The target is a resolvase/invertase-type recombinase catalytic domain-containing protein from Nocardia, and the binder is a helical minibinder of 90 residues.

Target sequence: MTKLLPLAYGYLRMDLVDDGDRAEQQITQAAQHLGFQMAAVFREHSPETIVPTAYLDLVCECCRADAHTVIAAPGHLSGMTVPQTVLLDMLATRARAHVREVTL

Starting binder: PSELEKITLKAAKEFFEYLKEKFENEPSMSDEEAGMAVAKFDFFIDILKLNPNYDKEAVEQYEEVKNHFEQYVDEKITYEELKEKVLPLI

Structure prediction before any mutation:
């Protein structure tokens, strides 16, 4: 069964999860349920900075791979130094990507 | 000026100091590292432009520096040319 699935990337706030490996597995499985192939999961450890490293890597990778879907858990793009609306706008304008939230 | 603008200008200034030290102490810069610099300047510019009265001089500075890093990543200039073009701007 060869099924062409669109690519997705994951984003996890490591300060918001108890077990990063488990959370990554959970969003990967959720992505598959939604019909996506999870290409990689970016793990954020610096939500308080003006340039969160994992978020920056996520945007760059979405651009490079021409991927348009980001899978994240609710709240993982909120409460950062950069407001959520800015983060979502940058994904949309820079990478033409949108966030799909999935419950862990 | 918003707190986000103030923080952004400070972060850019700190990054400029980092770049000065790197140019002084290292004989080369990888394409990956230069590409990350481009992405950081894009990020700073986008955040500053959230304010319709953004600091045009800062944005022009960041765009000019970014363009030199892009030329370096694209192999249009050498590392020494990158240093010569960027250092006077920061």
């Amino acid at each position: 069964m060869t099924k062409l699935l669109p690519l997705a990337y994951g984003y996890l706030r490591m300060d918001l999860v108890d077990d990063g490996d488990r959370a990554e597995q959970q969003i990967t499985q959720a992505a598959q349920h939604l019909g996506f192939q999870m290409a990689a999961v970016f793990r954020e450890h610096s939500p308080e900075t003006i340039v969160p490293t994992a978020y920056l890597d996520l945007v760059c990778e979405c651009c490079r791979a021409d991927a348009h879907t980001v899978i994240a858990a609710p709240g993982h793009l909120s409460g950062m130094t950069v407001p959520q609306t800015v983060l979502l706008d940058m994904l949309a304008t820079r990478a033409r990507a949108h966030v799909r939230e999935v419950t862990l | 000026p918003s707190e986000l603008e103030k923080i952004t200008l400070k972060a850019a200034k700190e990054f400029f100091e980092y770049l000065k030290e790197k140019f002084e102490n290292e004989p080369s810069m990888s394409d990956e590292e230069a590409g990350m610099a481009v992405a950081k300047f894009d990020f700073f510019i986008d955040i500053l432009k959230l304010n319709p009265n953004y600091d045009k001089e800062a944005v022009e500075q960041y765009e000019e520096v970014k363009n030199h890093f892009e030329q370096y990543v694209d192999e249009k200039i050498t590392y020494e040319e990158l240093k010569e073009k960027v250092l006077p701007l920061i």

The site on the target combines nonpolar loop residues (I50, V51, P52, V82, P83) with helical surfaces bearing Y55, L56, V86 and M90, alongside polar residues such as D89, T93 and R94. The starting binder meets it with helices 1 and 2. All the complexes described here are computer models, and every outcome is predicted from them rather than measured.

Each variant adds a mutation to the reference, the best design so far, and is compared with it. Mutations are always in the binder.

Q: What happens with A37→S, in helix 2?

A: Predicted affinity is about the same. A37 has no steady contact with the target, so there may be little to gain or lose here, although the variant's pose is uncertain. The starting design remains the reference.

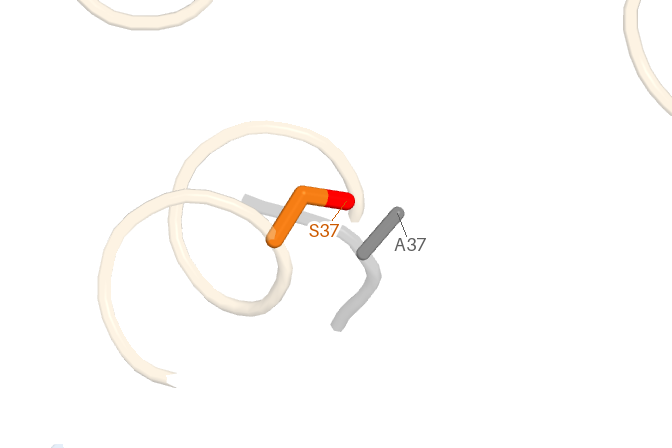
A37→S, with the old side chain in gray and the new in orange; target residues, blue in close-ups, are too distant to appear here. In every panel, a dashed line is a polar contact in that particular model; the text counts only contacts that most of the models share.

Q: How does L4→D, in helix 1, fare?

A: It is predicted to bind more weakly and is dropped. L4 rests against the target's I50 and P83. The aspartate variant cannot be placed reliably, but a short, charged side chain is probably a poor partner for these nonpolar residues.

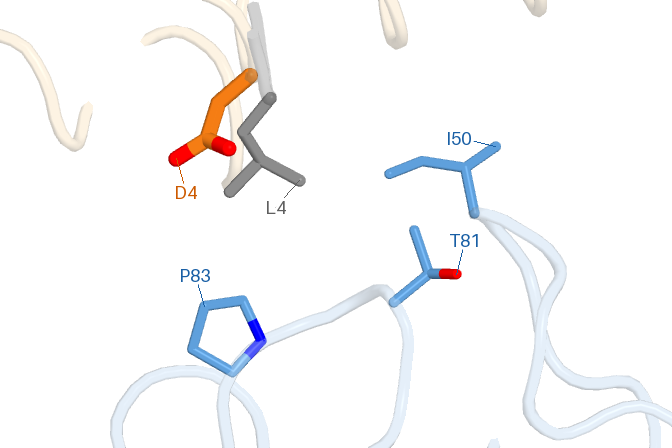
L4→D laid onto the reference pose, with target I50, T81 and P83.

Q: What is the effect of T8→Y, one turn along?

A: The variant ranks lower, so T8 stays. Threonine only grazes the target's I50. A bulky ring might crowd that loop, but the model gives no dependable pose to confirm it.

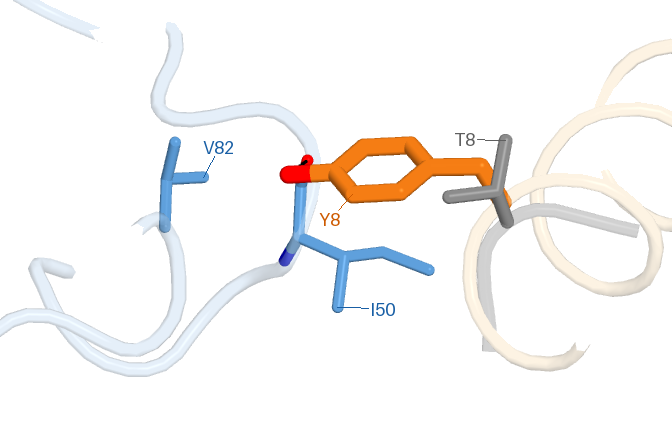
T8→Y beside target I50 and V82.

Q: And I7→W, in the same helix?

A: Predicted affinity is lower, and the mutation is set aside. I7 lies against the target's I50, whereas the placement of tryptophan is unresolved. Both are hydrophobic, so size or shape is the likelier difficulty.

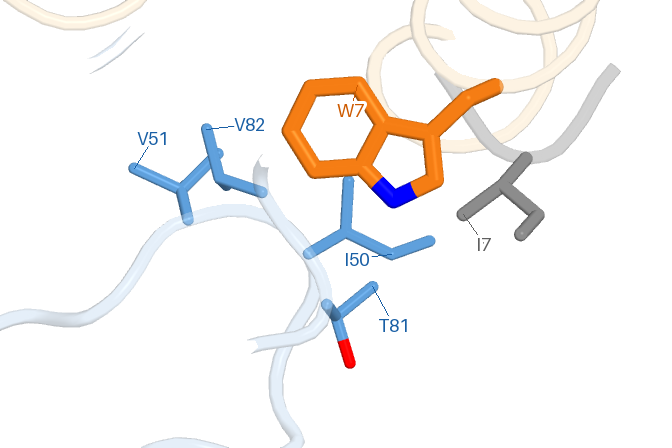
I7→W with target I50, V51, T81 and V82.

Q: What does F43→I do in helix 2?

A: The modelled interface improves, and this variant becomes the reference. F43 spreads across the target's I50, V51, P52, Y55, V82 and M90, while isoleucine keeps only V82 and M90. Elsewhere, binder M36 reaches target D57, and binder D46 loses its packing with M90 and its salt bridge to R94. A smaller hydrophobic side chain may let the helix settle more comfortably, but the contacts alone do not explain the gain.

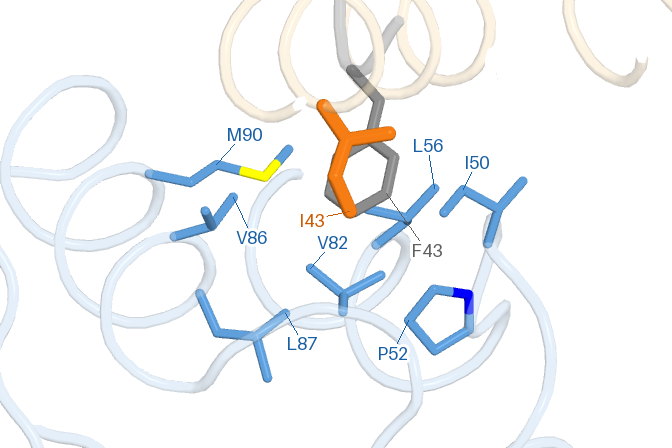
F43→I among target I50, P52, L56, V82, V86, L87 and M90.

Q: How does L4→G compare?

A: It ranks far lower, and L4 is retained. In this reference, leucine touches the target's P83; with glycine, no pose is trustworthy. Glycine removes the side chain and can loosen a helix. Together with the aspartate result, this suggests that nonpolar bulk matters at position 4.

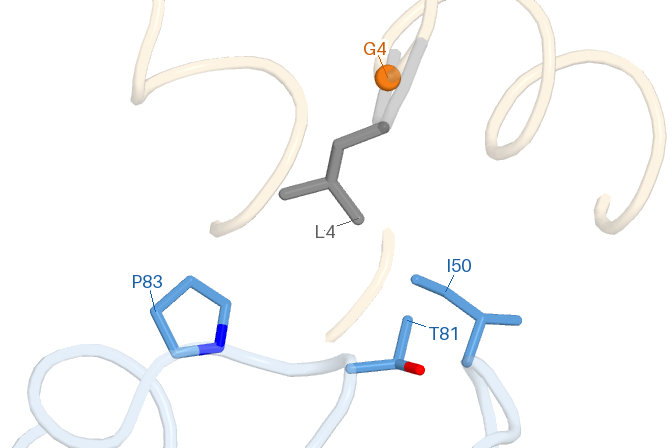
L4→G laid onto the reference pose, near target I50, T81 and P83.

Q: What follows from I7→Q?

A: The variant is predicted to bind far more tightly and takes over as the reference. Glutamine keeps isoleucine's contact with the target's I50, while binder F44 gains I50 and binder L50 gains P83. Slender and flexible, glutamine may allow a closer fit than branched isoleucine or bulky tryptophan, with its methylenes against the target and its amide free to meet water.

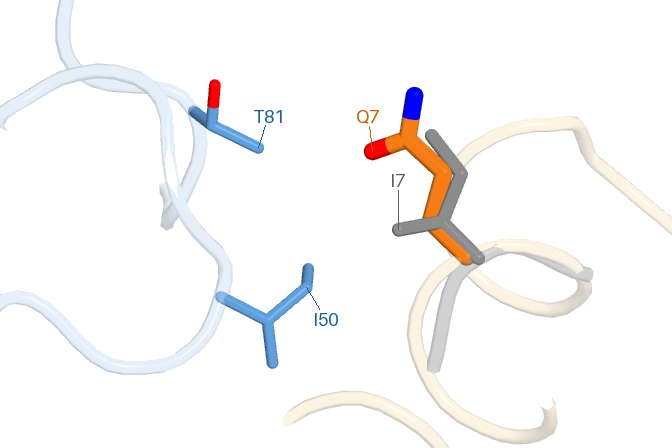
I7→Q next to target I50 and T81.

Q: What about T8→K?

A: Predicted affinity is much lower, so the mutation is discarded. Threonine's glancing touch on target I50 gives way to no steady contact, and the binder adopts a different pose. Since tyrosine also ranks lower here, position 8 may have little room for a large side chain.

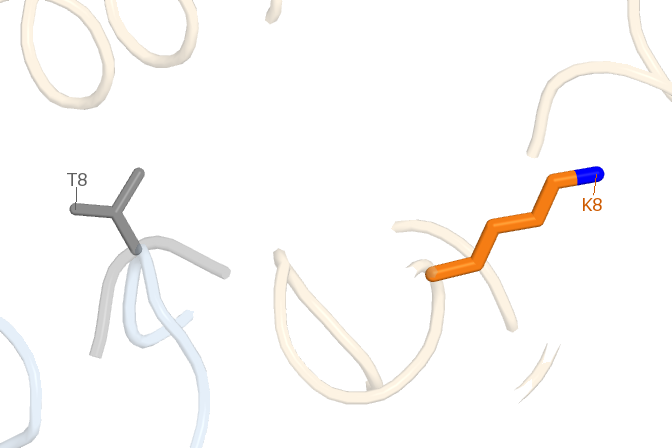
T8→K, with the old binder laid onto the new pose and no target residue near enough to draw.

Q: How does K66→E, in helix 3, turn out?

A: It is predicted to boost binding and is carried forward. Neither lysine nor glutamate contacts the target steadily at this stage, but binder D42 now meets target M90, and binder I43 meets Y55. The charge reversal may suit the target's positive R94 from a distance, though no direct contact establishes that.

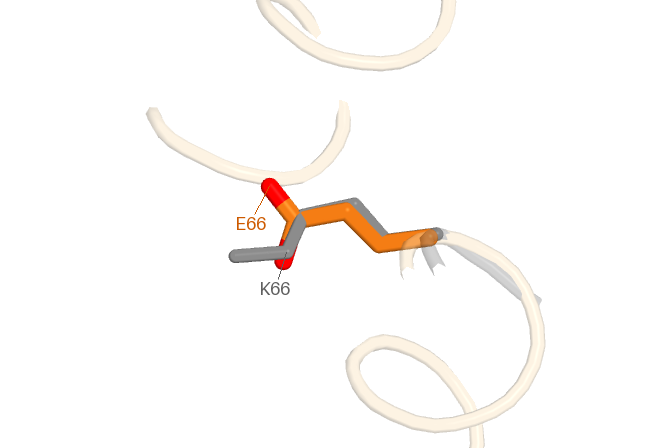
K66→E, with no target residue within drawing range.

Q: What comes of F44→S, in helix 2?

A: The modelled interface deteriorates sharply, and F44 stays. Its ring covers the target's I50 and V51, while the serine variant has no reliable placement. A small hydroxyl side chain presumably cannot replace that hydrophobic cover.

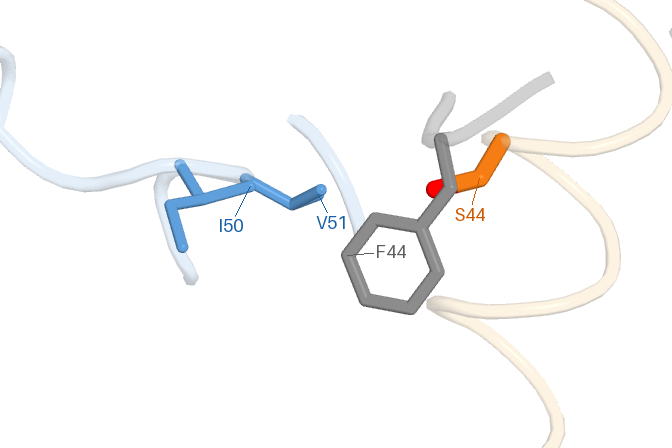
F44→S opposite target I50 and V51.

Q: Where does D46→K stand?

A: It ranks higher and becomes the new reference. Aspartate only brushes the target's V86 and M90. Lysine lies along D89 and M90 and hydrogen-bonds to T93, and binder E66 now forms a salt bridge with R94. Greater reach probably helps, as may a positive charge in place of a negative one near the target's acidic D89.

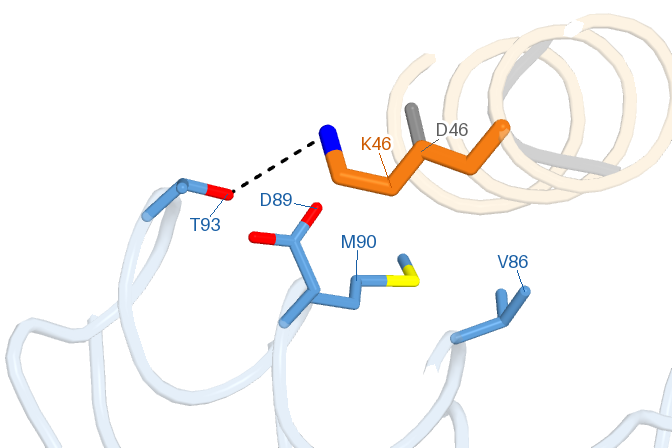
D46→K with target V86, D89, M90 and T93.

Q: And K46→R, at the same position?

A: Predicted binding is essentially unchanged, so lysine is kept. Arginine preserves the contact with target M90 and the hydrogen bond to T93, but trades D89 for V86 and brings its charge close to the similarly charged R94. Target L56 gains binder I43 and loses binder K40, while binder I47 loses V86. These shifts appear to cancel.

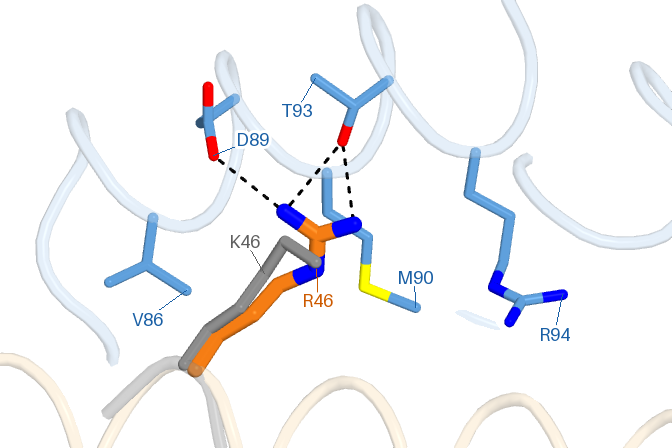
K46→R with target V86, D89, M90, T93 and R94.

Q: What is the result of I43→L?

A: The variant ranks about level with the reference, which keeps I43. Leucine still touches the target's V82 and M90, exchanging Y55 for L56. Binder M36 picks up target C60, while binder K40 loses V51 and binder D42 loses M90. Either medium-sized aliphatic side chain seems to suit this spot.

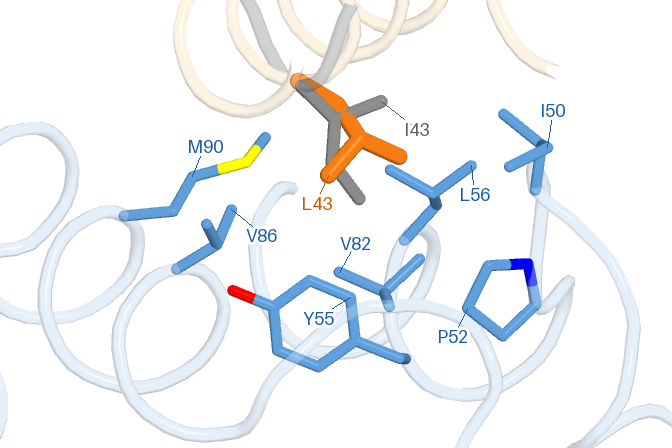
I43→L among target I50, P52, Y55, L56, V82, V86 and M90.

Q: How does D42→P, in helix 2, fare?

A: It is predicted to diminish binding and is not adopted. Proline still meets the target's M90 and R94 but cannot make aspartate's salt bridge to R94. Binder M36 also loses target D57, and binder I43 loses V82. The missing charge and proline's tendency to distort helices could both contribute.

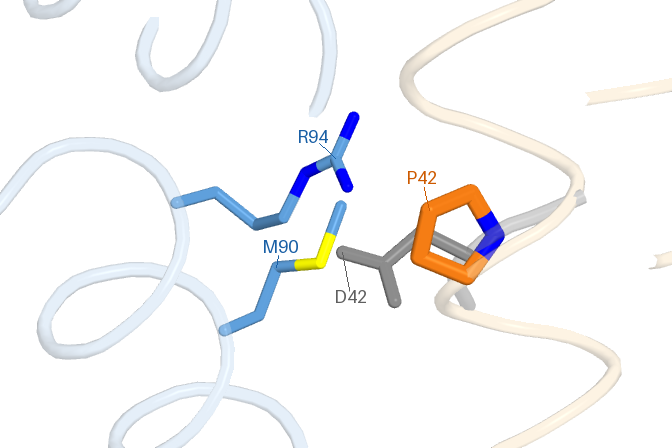
D42→P beside target M90 and R94.

Q: What does E17→N do in helix 1?

A: Predicted affinity holds steady, and the reference is unchanged. Neither residue makes a lasting contact with the target, which is consistent with a position outside the interface.

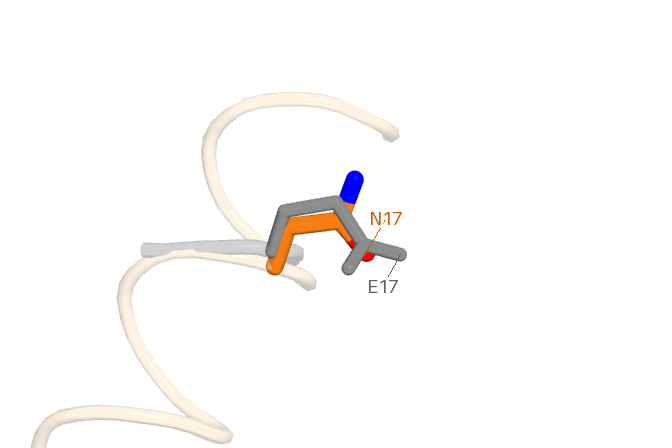
E17→N, with no target residue close enough to show.

Q: What happens with I47→E, in helix 2?

A: The variant is predicted to bind far more weakly, so I47 remains. Isoleucine nestles among the target's I50, V82 and V86, whereas glutamate finds no steady partner. The pose shifts, separating binder L4 from target T81 and P83, and binder K40 from L56. The cost of burying a charge in this nonpolar patch is a likely cause.

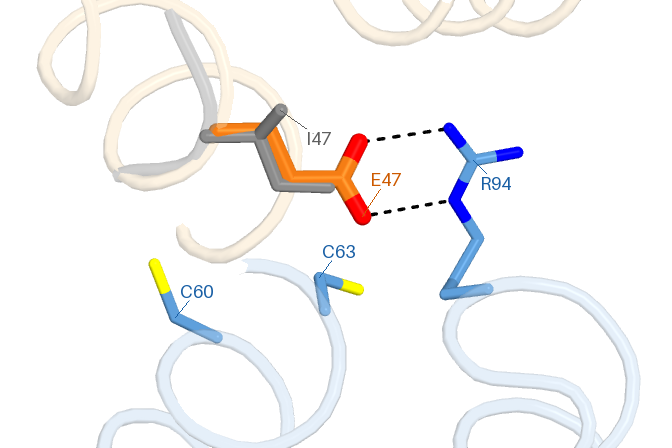
I47→E, with the old binder laid onto the new pose and target C60, C63 and R94 drawn.

Q: How does F44→L compare?

A: It ranks about the same, and the reference keeps F44. Leucine only skims the target's I50 and V51, which phenylalanine covers. Binder K40 loses target V51 and L56, but binder M36 gains C60 and binder I43 gains L56. Set beside the serine result, this suggests that hydrophobic character matters more here than an aromatic ring.

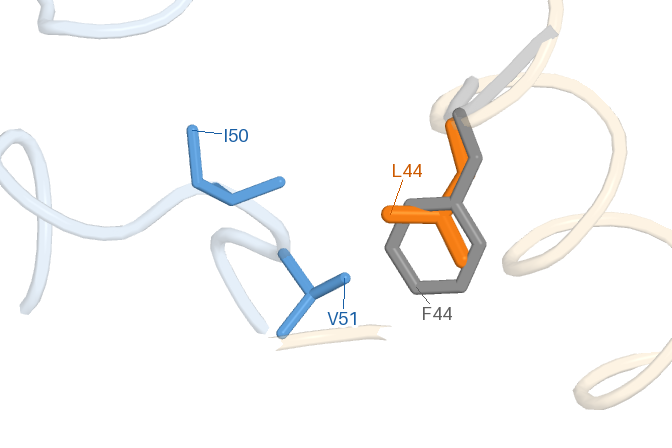
F44→L facing target I50 and V51.

The best design overall carries I7→Q/F43→I/D46→K/K66→E. It ranks far higher than the starting binder, and its interface is modelled with confidence.

Final binder: PSELEKQTLKAAKEFFEYLKEKFENEPSMSDEEAGMAVAKFDIFIKILKLNPNYDKEAVEQYEEVENHFEQYVDEKITYEELKEKVLPLI

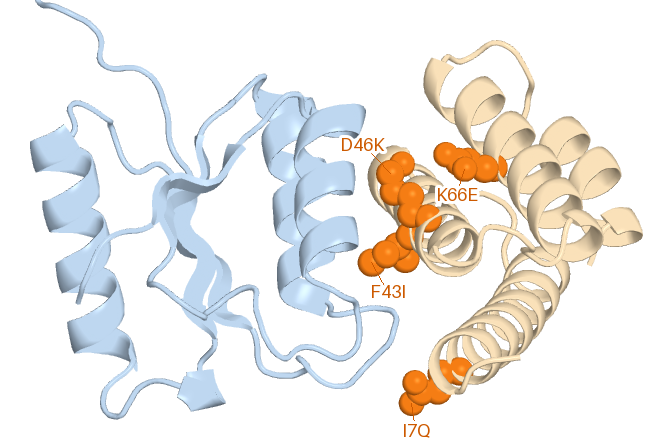
The whole final complex, with the target in pale blue, the binder in pale orange and the side chains that differ from the start as orange spheres.

Against this target, the predictions favor a hydrophobic face on binder helix 2. Position 43 does better with isoleucine than phenylalanine against target V82 and M90, and leucine serves about as well as isoleucine. Position 44 suits phenylalanine or leucine by target I50 and V51, and position 47 suits a nonpolar side chain among I50, V82 and V86. On helix 1, the favored choices are leucine at 4 by target P83, glutamine at 7 by target I50, and the small threonine at 8. Binder A11, M36, K40 and L50 also touch the target, though no variant tests them.

Around that core, the models favor complementary charge and hydrogen bonding. A long, basic side chain at binder position 46 reaches target T93, while the binder's acidic D42, E66 and the untested E70 pair with target R94. The predictions argue against aspartate or glycine at 4, tryptophan at 7, large side chains at 8, proline at 42, a small polar residue at 44 and a negative charge at 47.